The target was the rhodanese domain of ubiquitin carboxyl-terminal hydrolase 4 from Candida glabrata.

Target sequence: KEDSLLLIDVRPKLEYDAHHIKTKNIICIEPISFKESYSDQQIEKTSMIPSPKHEIQLFQRRSEFQYIILYTDLEEKSNFYFQQLKSLLEILLQRSFLRPIDDRKTKVLFLSDSLQNWIKNGGEIDK

Starting nanobody, numbered sequentially along its chain: EVQLVESGGGLVQPGGSLRLSCTTSTSFSGVLSMGWYRQAPGKQRELVASISRGGTTYYADSMKGRFTISRDNARNTVFLEMNNLTTEDTAVYYCNALVLNRGNEFRFYWGQGTQVTVSS

The predicted pose of the binder on its target:
């Protein structure tokens, strides 16, 4: 259940460190750390250089999860975070030369609700 | 629902060229990117090339310089031009589309595939 779910928080690291969804397998990939032109290798080797080792390991194992769920701050006014969330999905699904995702085994989704709605609905938060 | 139809496969001699086409026959709404994959007998399906909504292209390292992906938005068609073909390029080639479906789910839709055979 939780072992079959990977959550990817696509918000700035400072916001992630302040609070994020409490779950076993969660990583943070900052919106500003990558471009639409990246491949999955460039996410791993460039965007995640400052990431803790355990998050890098989770990213490397992403094809082993039944679900990959992304979320971001949907109330961000410039829509930049949401555009980067969509770009990351394209990278992970159509530019994955290292760890291709088999869409018959793994479902990739995003939360249409904000982190604020998660909290309102009784969701747990971690620091 | 997106339906994809590939064409342009066939038999070609080593050193030859082919142009594959992939056309949607239904609504194109929600398509984020399209790609070409191939699967040779006894091997896993592998990405050959992809093209994003904005036209950014990507190629597997082994295909760079020989294969070109392009898109005709007016005809809802994606092409794969394959040059200097070798017997190692023999495979079934599949087109796919990455689509954002209702319910915030990203899914691939696949064509039925077209056979490319390179032999003397």
């Amino acid at each position: 259940k939780e072992d079959s779910l990977l959550l990817i928080d696509v918000r700035p690291k400072l916001e992630y460190d302040a609070h994020h969804i409490k779950t076993k397998n969660i990583i943070c990939i900052e919106p500003i750390s990558f471009k639409e032109s990246y491949s999955d290798q460039q996410i791993e080797k460039t965007s995640m250089i400052p990431s803790p080792k355990h998050e890098i390991q989770l990213f490397q194992r992403r094809s082993e999860f039944q679900y990959i769920i992304l979320y971001t701050d949907l109330e961000e006014k410039s829509n930049f975070y949401f555009q980067q969330l969509k770009s990351l999905l394209e990278i992970l699904l159509q530019r994955s030369f290292l760890r291709p995702i088999d869409d018959r085994k793994t479902k990739v989704l995003f939360l249409s609700d904000s982190l604020q709605n998660w909290i309102k609905n009784g969701g747990e938060i971690d620091k | 629902e997106v339906q994809l139809v590939e064409s342009g496969g066939g038999l070609v001699q080593p050193g030859g060229s082919l142009r594959l086409s992939c056309t949607t026959s239904t609504s194109f709404s929600g398509v984020l990117s399209m790609g070409w994959y191939r699967q040779a007998p006894g091997k896993q399906r592998e990405l050959v090339a992809s093209i994003s909504r904005g036209g950014t292209t990507y190629y597997a390292d082994s295909m760079k310089g020989r294969f070109t992906i392009s898109r005709d938005n007016a005809r809802n068609t994606v092409f794969l031009e394959m040059n200097n073909l070798t017997t190692e390029d023999t495979a079934v080639y599949y087109c796919n589309a990455l689509v954002l479906n209702r319910g915030n789910e990203f899914r691939f839709y696949w064509g039925q595939g077209t056979q490319v055979t390179v032999s003397s």

All structures and binding outcomes here were predicted by computation, not measured.

## Variant 1

N96→H and N104→L altered CDR3. N96 had hydrogen-bonded to target Q94, while N104 had packed against target F110, paired with its backbone and hydrogen-bonded to target S112. With both substitutions in place, predicted binding was weaker than for the starting design. No reliable pose emerged, and either change could have been responsible.

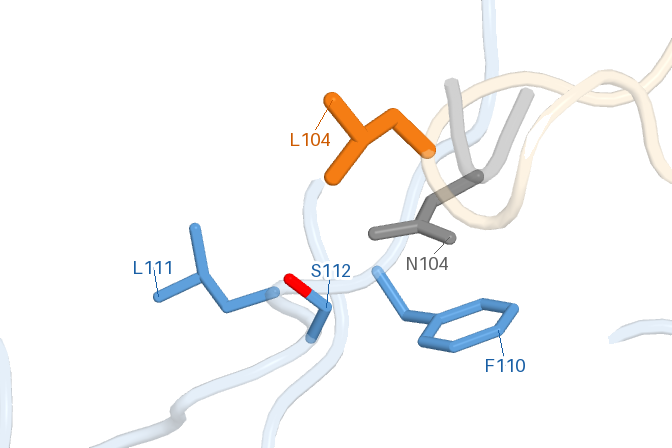
N104→L beside target F110, L111 and S112, with the old side chain gray, the new one orange and target residues blue. Dashes in these pictures mark polar contacts in a single prediction; some don't hold up in repeat predictions, and the text doesn't count them.

## Variant 2

N104→V changed only the residue lying against target F110 and S112. Introducing it brought a predicted decline in binding, with no dependable placement. Valine has no side-chain hydrogen-bonding group, and its branching may have hindered the backbone pairing.

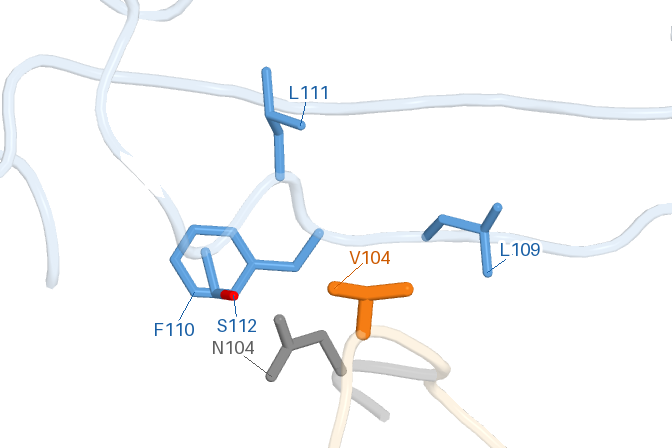
N104→V with target L109, F110, L111 and S112.

## Variant 3

F106→R replaced a CDR3 ring that packed against target L89, L93 and F110, at a position whose backbone paired with target V108. The substitution was classed as affinity-reducing in the prediction. The pose was uncertain, but a charge would plausibly be costly in this hydrophobic patch.

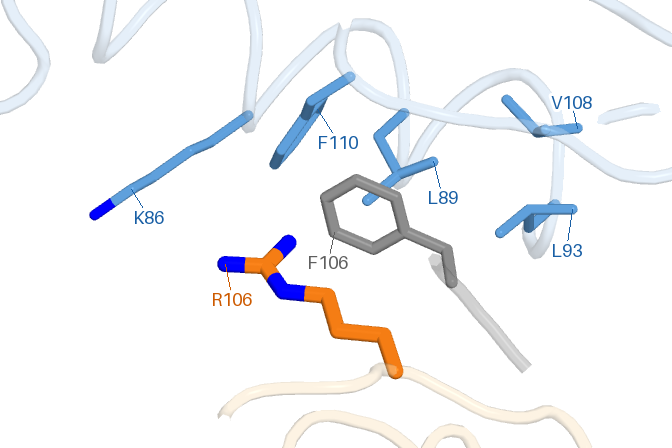
F106→R among target K86, L89, L93, V108 and F110.

## Variant 4

S52→A removed a CDR2 hydroxyl bonded to target E36, and E105→R reversed a CDR3 charge paired with target K107; E105 also packed against target L109. The computed effect on binding was roughly neutral, so neither was kept. A52 grazed target E90 and R95, R105 packed against K107 and L109 despite the like charge, and binder N104 gained packing on target S112. The added packing may have offset the lost polar contacts.

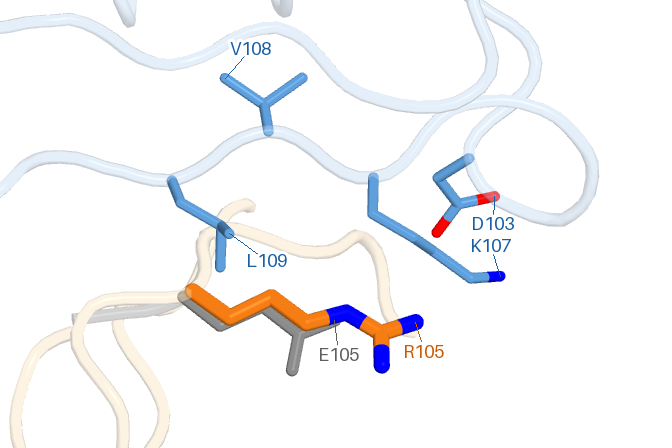
E105→R with target D103, K107, V108 and L109.

## Variant 5

L100→V shortened a CDR3 side chain resting on target F110. This made for a worse predicted binder. No trustworthy complex was obtained, leaving the cause unclear.

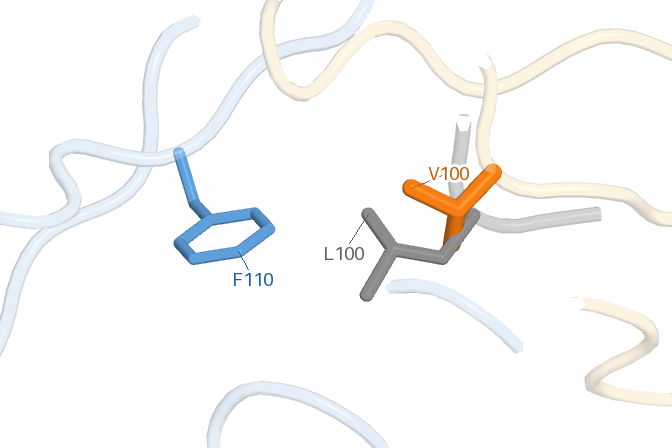
L100→V beside target F110.

## Variant 6

Y58→D accompanied N104→V. In CDR2, Y58 had bonded to the backbone of target E36 and packed against target S37, R95 and F97; N104 had met target F110 and S112. The pair was expected to weaken binding and gave no settled pose. Aspartate lacks tyrosine's broad packing surface, but N104→V had been unfavorable alone, so the cost of Y58→D was unknown.

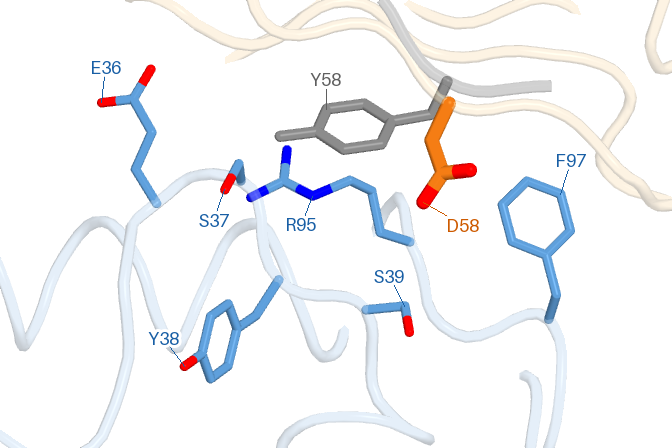
Y58→D with target E36, S37, R95, F97 and neighbors.

## Variant 7

S52→Y enlarged the residue hydrogen-bonded to target E36. With tyrosine there, modelled binding was weaker, and the nanobody could not be placed with assurance. Since alanine had been tolerated in variant 4, crowding seemed likelier than the lost bond to explain this.

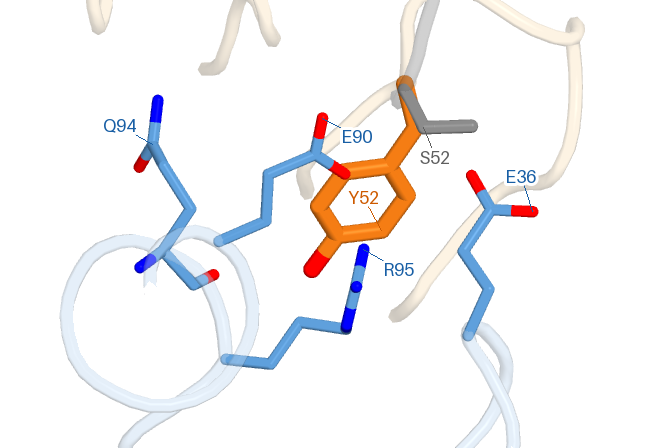
S52→Y laid onto the earlier design's pose, with target E36, E90, Q94 and R95.

## Variant 8

T56→S and Y58→R changed CDR2, where T56 only brushed target E36 and Y58 spanned target E36, S37, R95 and F97. Introducing them lowered predicted binding and left the pose unresolved. Losing the ring and placing a positive charge near R95 was a plausible cause, though neither substitution was isolated.

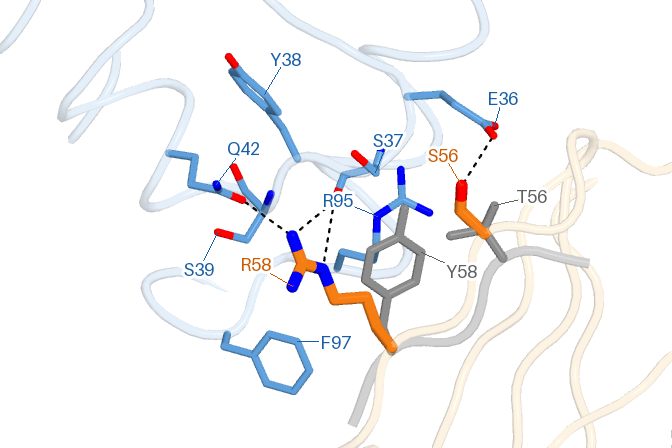
Y58→R and T56→S with target E36, S37, R95, F97 and neighbors.

## Variant 9

L100→D put an acid in place of the leucine on target F110. The prediction marked it as affinity-enhancing, and this variant became the working design.

D100 made only glancing contact with target K86. Binder Y37 gained a hydrogen bond to the backbone of target L93, and binder W110 gained one to target D103. Meanwhile, binder N104 lost its bond to target S112, E105 its packing on target L109, and F106 its backbone pairing with target V108. Attraction to K86 and a resettled CDR3 may have helped. Valine offered no such charge, which could explain why the two replacements fared differently.

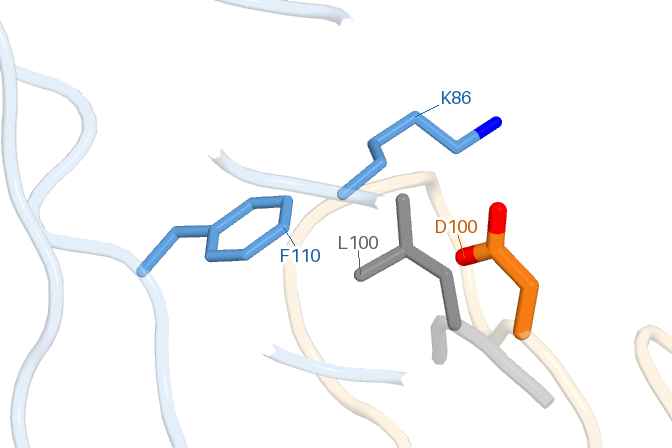
L100→D with target K86 and F110.

## Variant 10

M34→V changed a CDR1 residue at the fringe of target Q94, and T56→G one that now had no persistent target contact. Judged against the working design, their computed effect on binding was an improvement, and both were carried forward. V34 still only skimmed Q94 and G56 made no lasting contact, so the contacts did not explain the gain.

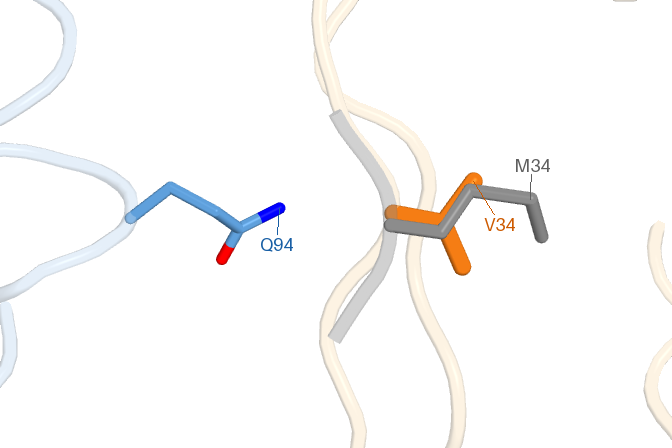
M34→V near target Q94.

## Variant 11

L32→F enlarged a CDR1 residue that by now touched target E90 only lightly. It made for a worse binder in the prediction and was dropped. F32 packed against target K86 and E90, but binder S33 lost its packing on target Q94. The ring may have gained peripheral contact at the expense of a more useful one.

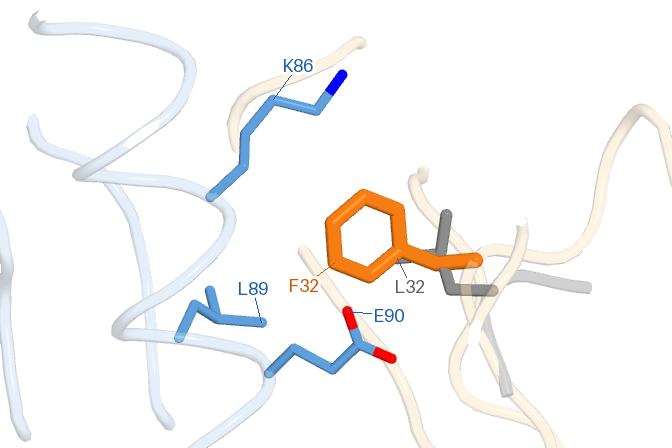
L32→F with target K86, L89 and E90.

## Variant 12

N96→W and L98→I replaced a hydrogen-bond partner of target Q94 and a leucine packed against target E90 and L93. They were expected to weaken binding greatly, and no credible pose was found. Tryptophan may have crowded Q94, as histidine might have in variant 1, although isoleucine's different branching could also have mattered.

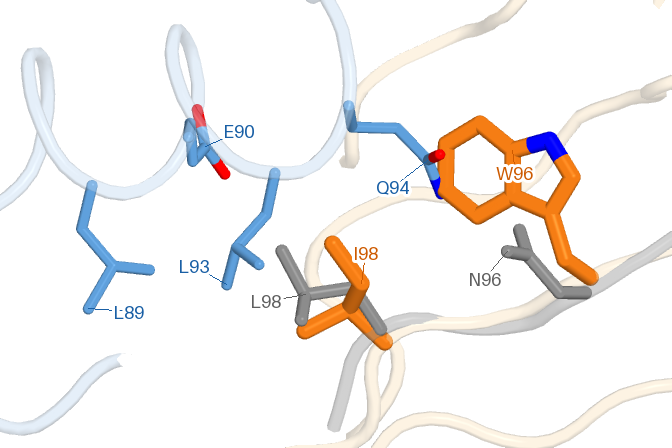
L98→I and N96→W laid onto the earlier design's pose, with target L89, E90, L93 and Q94.

## Variant 13

S33→Y and F106→I altered a CDR1 serine that bonded to and packed against target Q94, and the ring then resting on target L89 and F110. With both in place, predicted binding was far weaker than for the working design. The placement was unreliable; bulk beside Q94, a poorly fitting isoleucine or both could have been the cause.

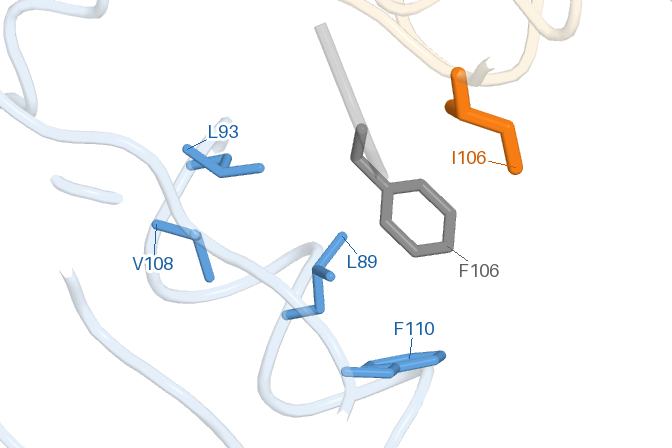
F106→I laid onto the earlier design's pose, with target L89, L93, V108 and F110.

## Variant 14

S50→D was paired with F106→L. In CDR2, S50 had packed against target Q94 and bonded to its backbone, while F106 lay on target L89 and F110. Introducing the pair brought a steep decline in computed binding, with no convincing pose. Aspartate could not have replaced serine as a donor to a backbone carbonyl, but this variant alone did not separate the two changes.

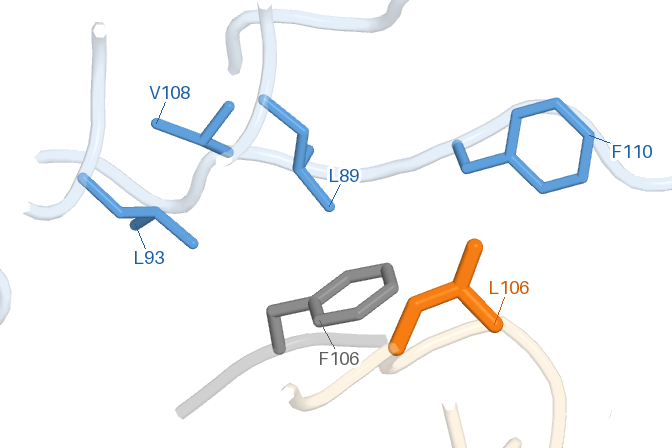
F106→L with target L89, L93, V108 and F110.

## Variant 15

V31→I, at a CDR1 position without lasting target contact, accompanied F106→L, which again removed the ring from target L89 and F110. The combination was predicted to enhance affinity and became the working design.

I31 also made no lasting contact, while L106 packed against target L89 and L93. Binder D100 formed a salt bridge with target K86, and binder N104 gained packing on target F110. The smaller hydrophobic residue may have let CDR3 settle, although the credit belonged to the pair. Leucine's tolerance here pointed to S50→D as the likely liability in variant 14.

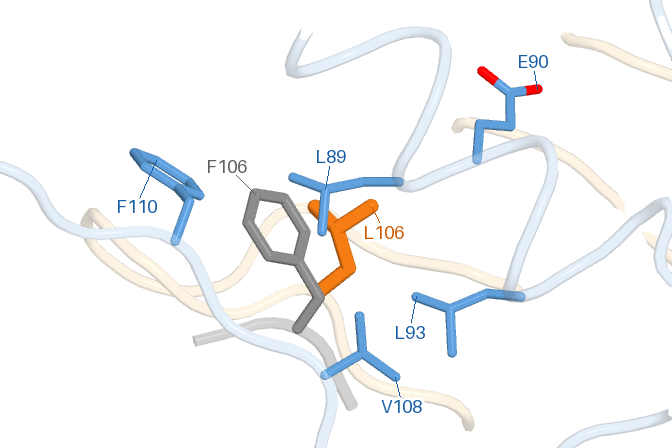
F106→L with target L89, E90, L93, V108 and F110.

## Variant 16

G54→A and G103→L added side chains to a CDR2 glycine with no regular target contact and a CDR3 glycine that grazed target F110. The modelled effect on binding was about neutral, and neither was retained. Neither new residue engaged the target consistently, probably explaining the lack of change.

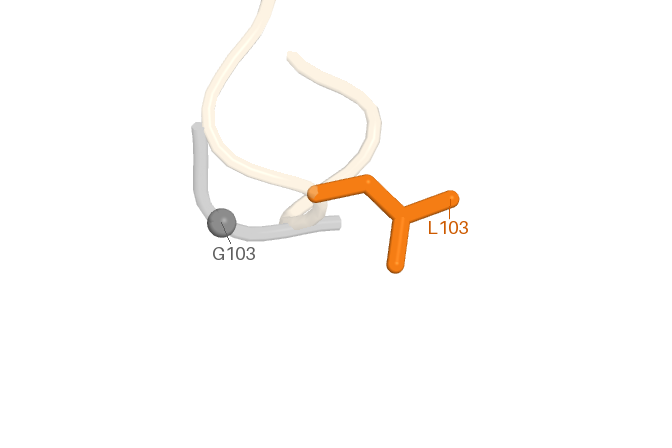
G103→L, with no target residue close enough to be drawn.

## What the predictions favor

The best design was variant 15, carrying V31→I, M34→V, T56→G, L100→D and F106→L. Its predicted binding was far better than the starting design's, with moderate confidence in the interface.

Final sequence: EVQLVESGGGLVQPGGSLRLSCTTSTSFSGILSVGWYRQAPGKQRELVASISRGGGTYYADSMKGRFTISRDNARNTVFLEMNNLTTEDTAVYYCNALVDNRGNELRFYWGQGTQVTVSS

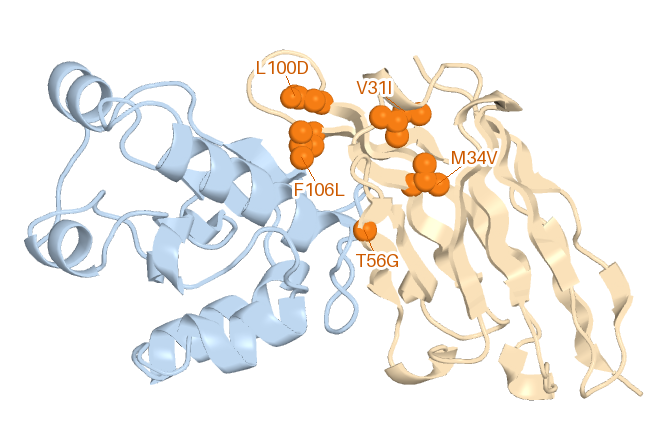
The final complex, with the target pale blue, the binder pale orange and side chains that differ from the start as orange spheres.

The predictions favored surrounding target Q94, in a helix, with hydrogen-bond partners: binder S33, Y37, S50 and N96. Beside it, the target's hydrophobic L89 and L93 suited nonpolar side chains at binder 98, 106 and 108, with leucine at 106 in the best design. Binder L47, Y58 and A60 covered the target loop bearing R95 and F97.

Polar contacts completed the interface. An acid at binder 100 complemented target K86, binder N104 paired with the backbone of target F110, and binder W110 bonded to target D103. The salt bridge from binder E105 to target K107 appeared more negotiable.

Single substitutions argued against aromatic bulk at binder 32 or 52, valine at 100 or 104, and arginine at 106. Paired substitutions suggested, less firmly, avoiding large residues at 33 or 96, an acid at 50, and a charged replacement for Y58.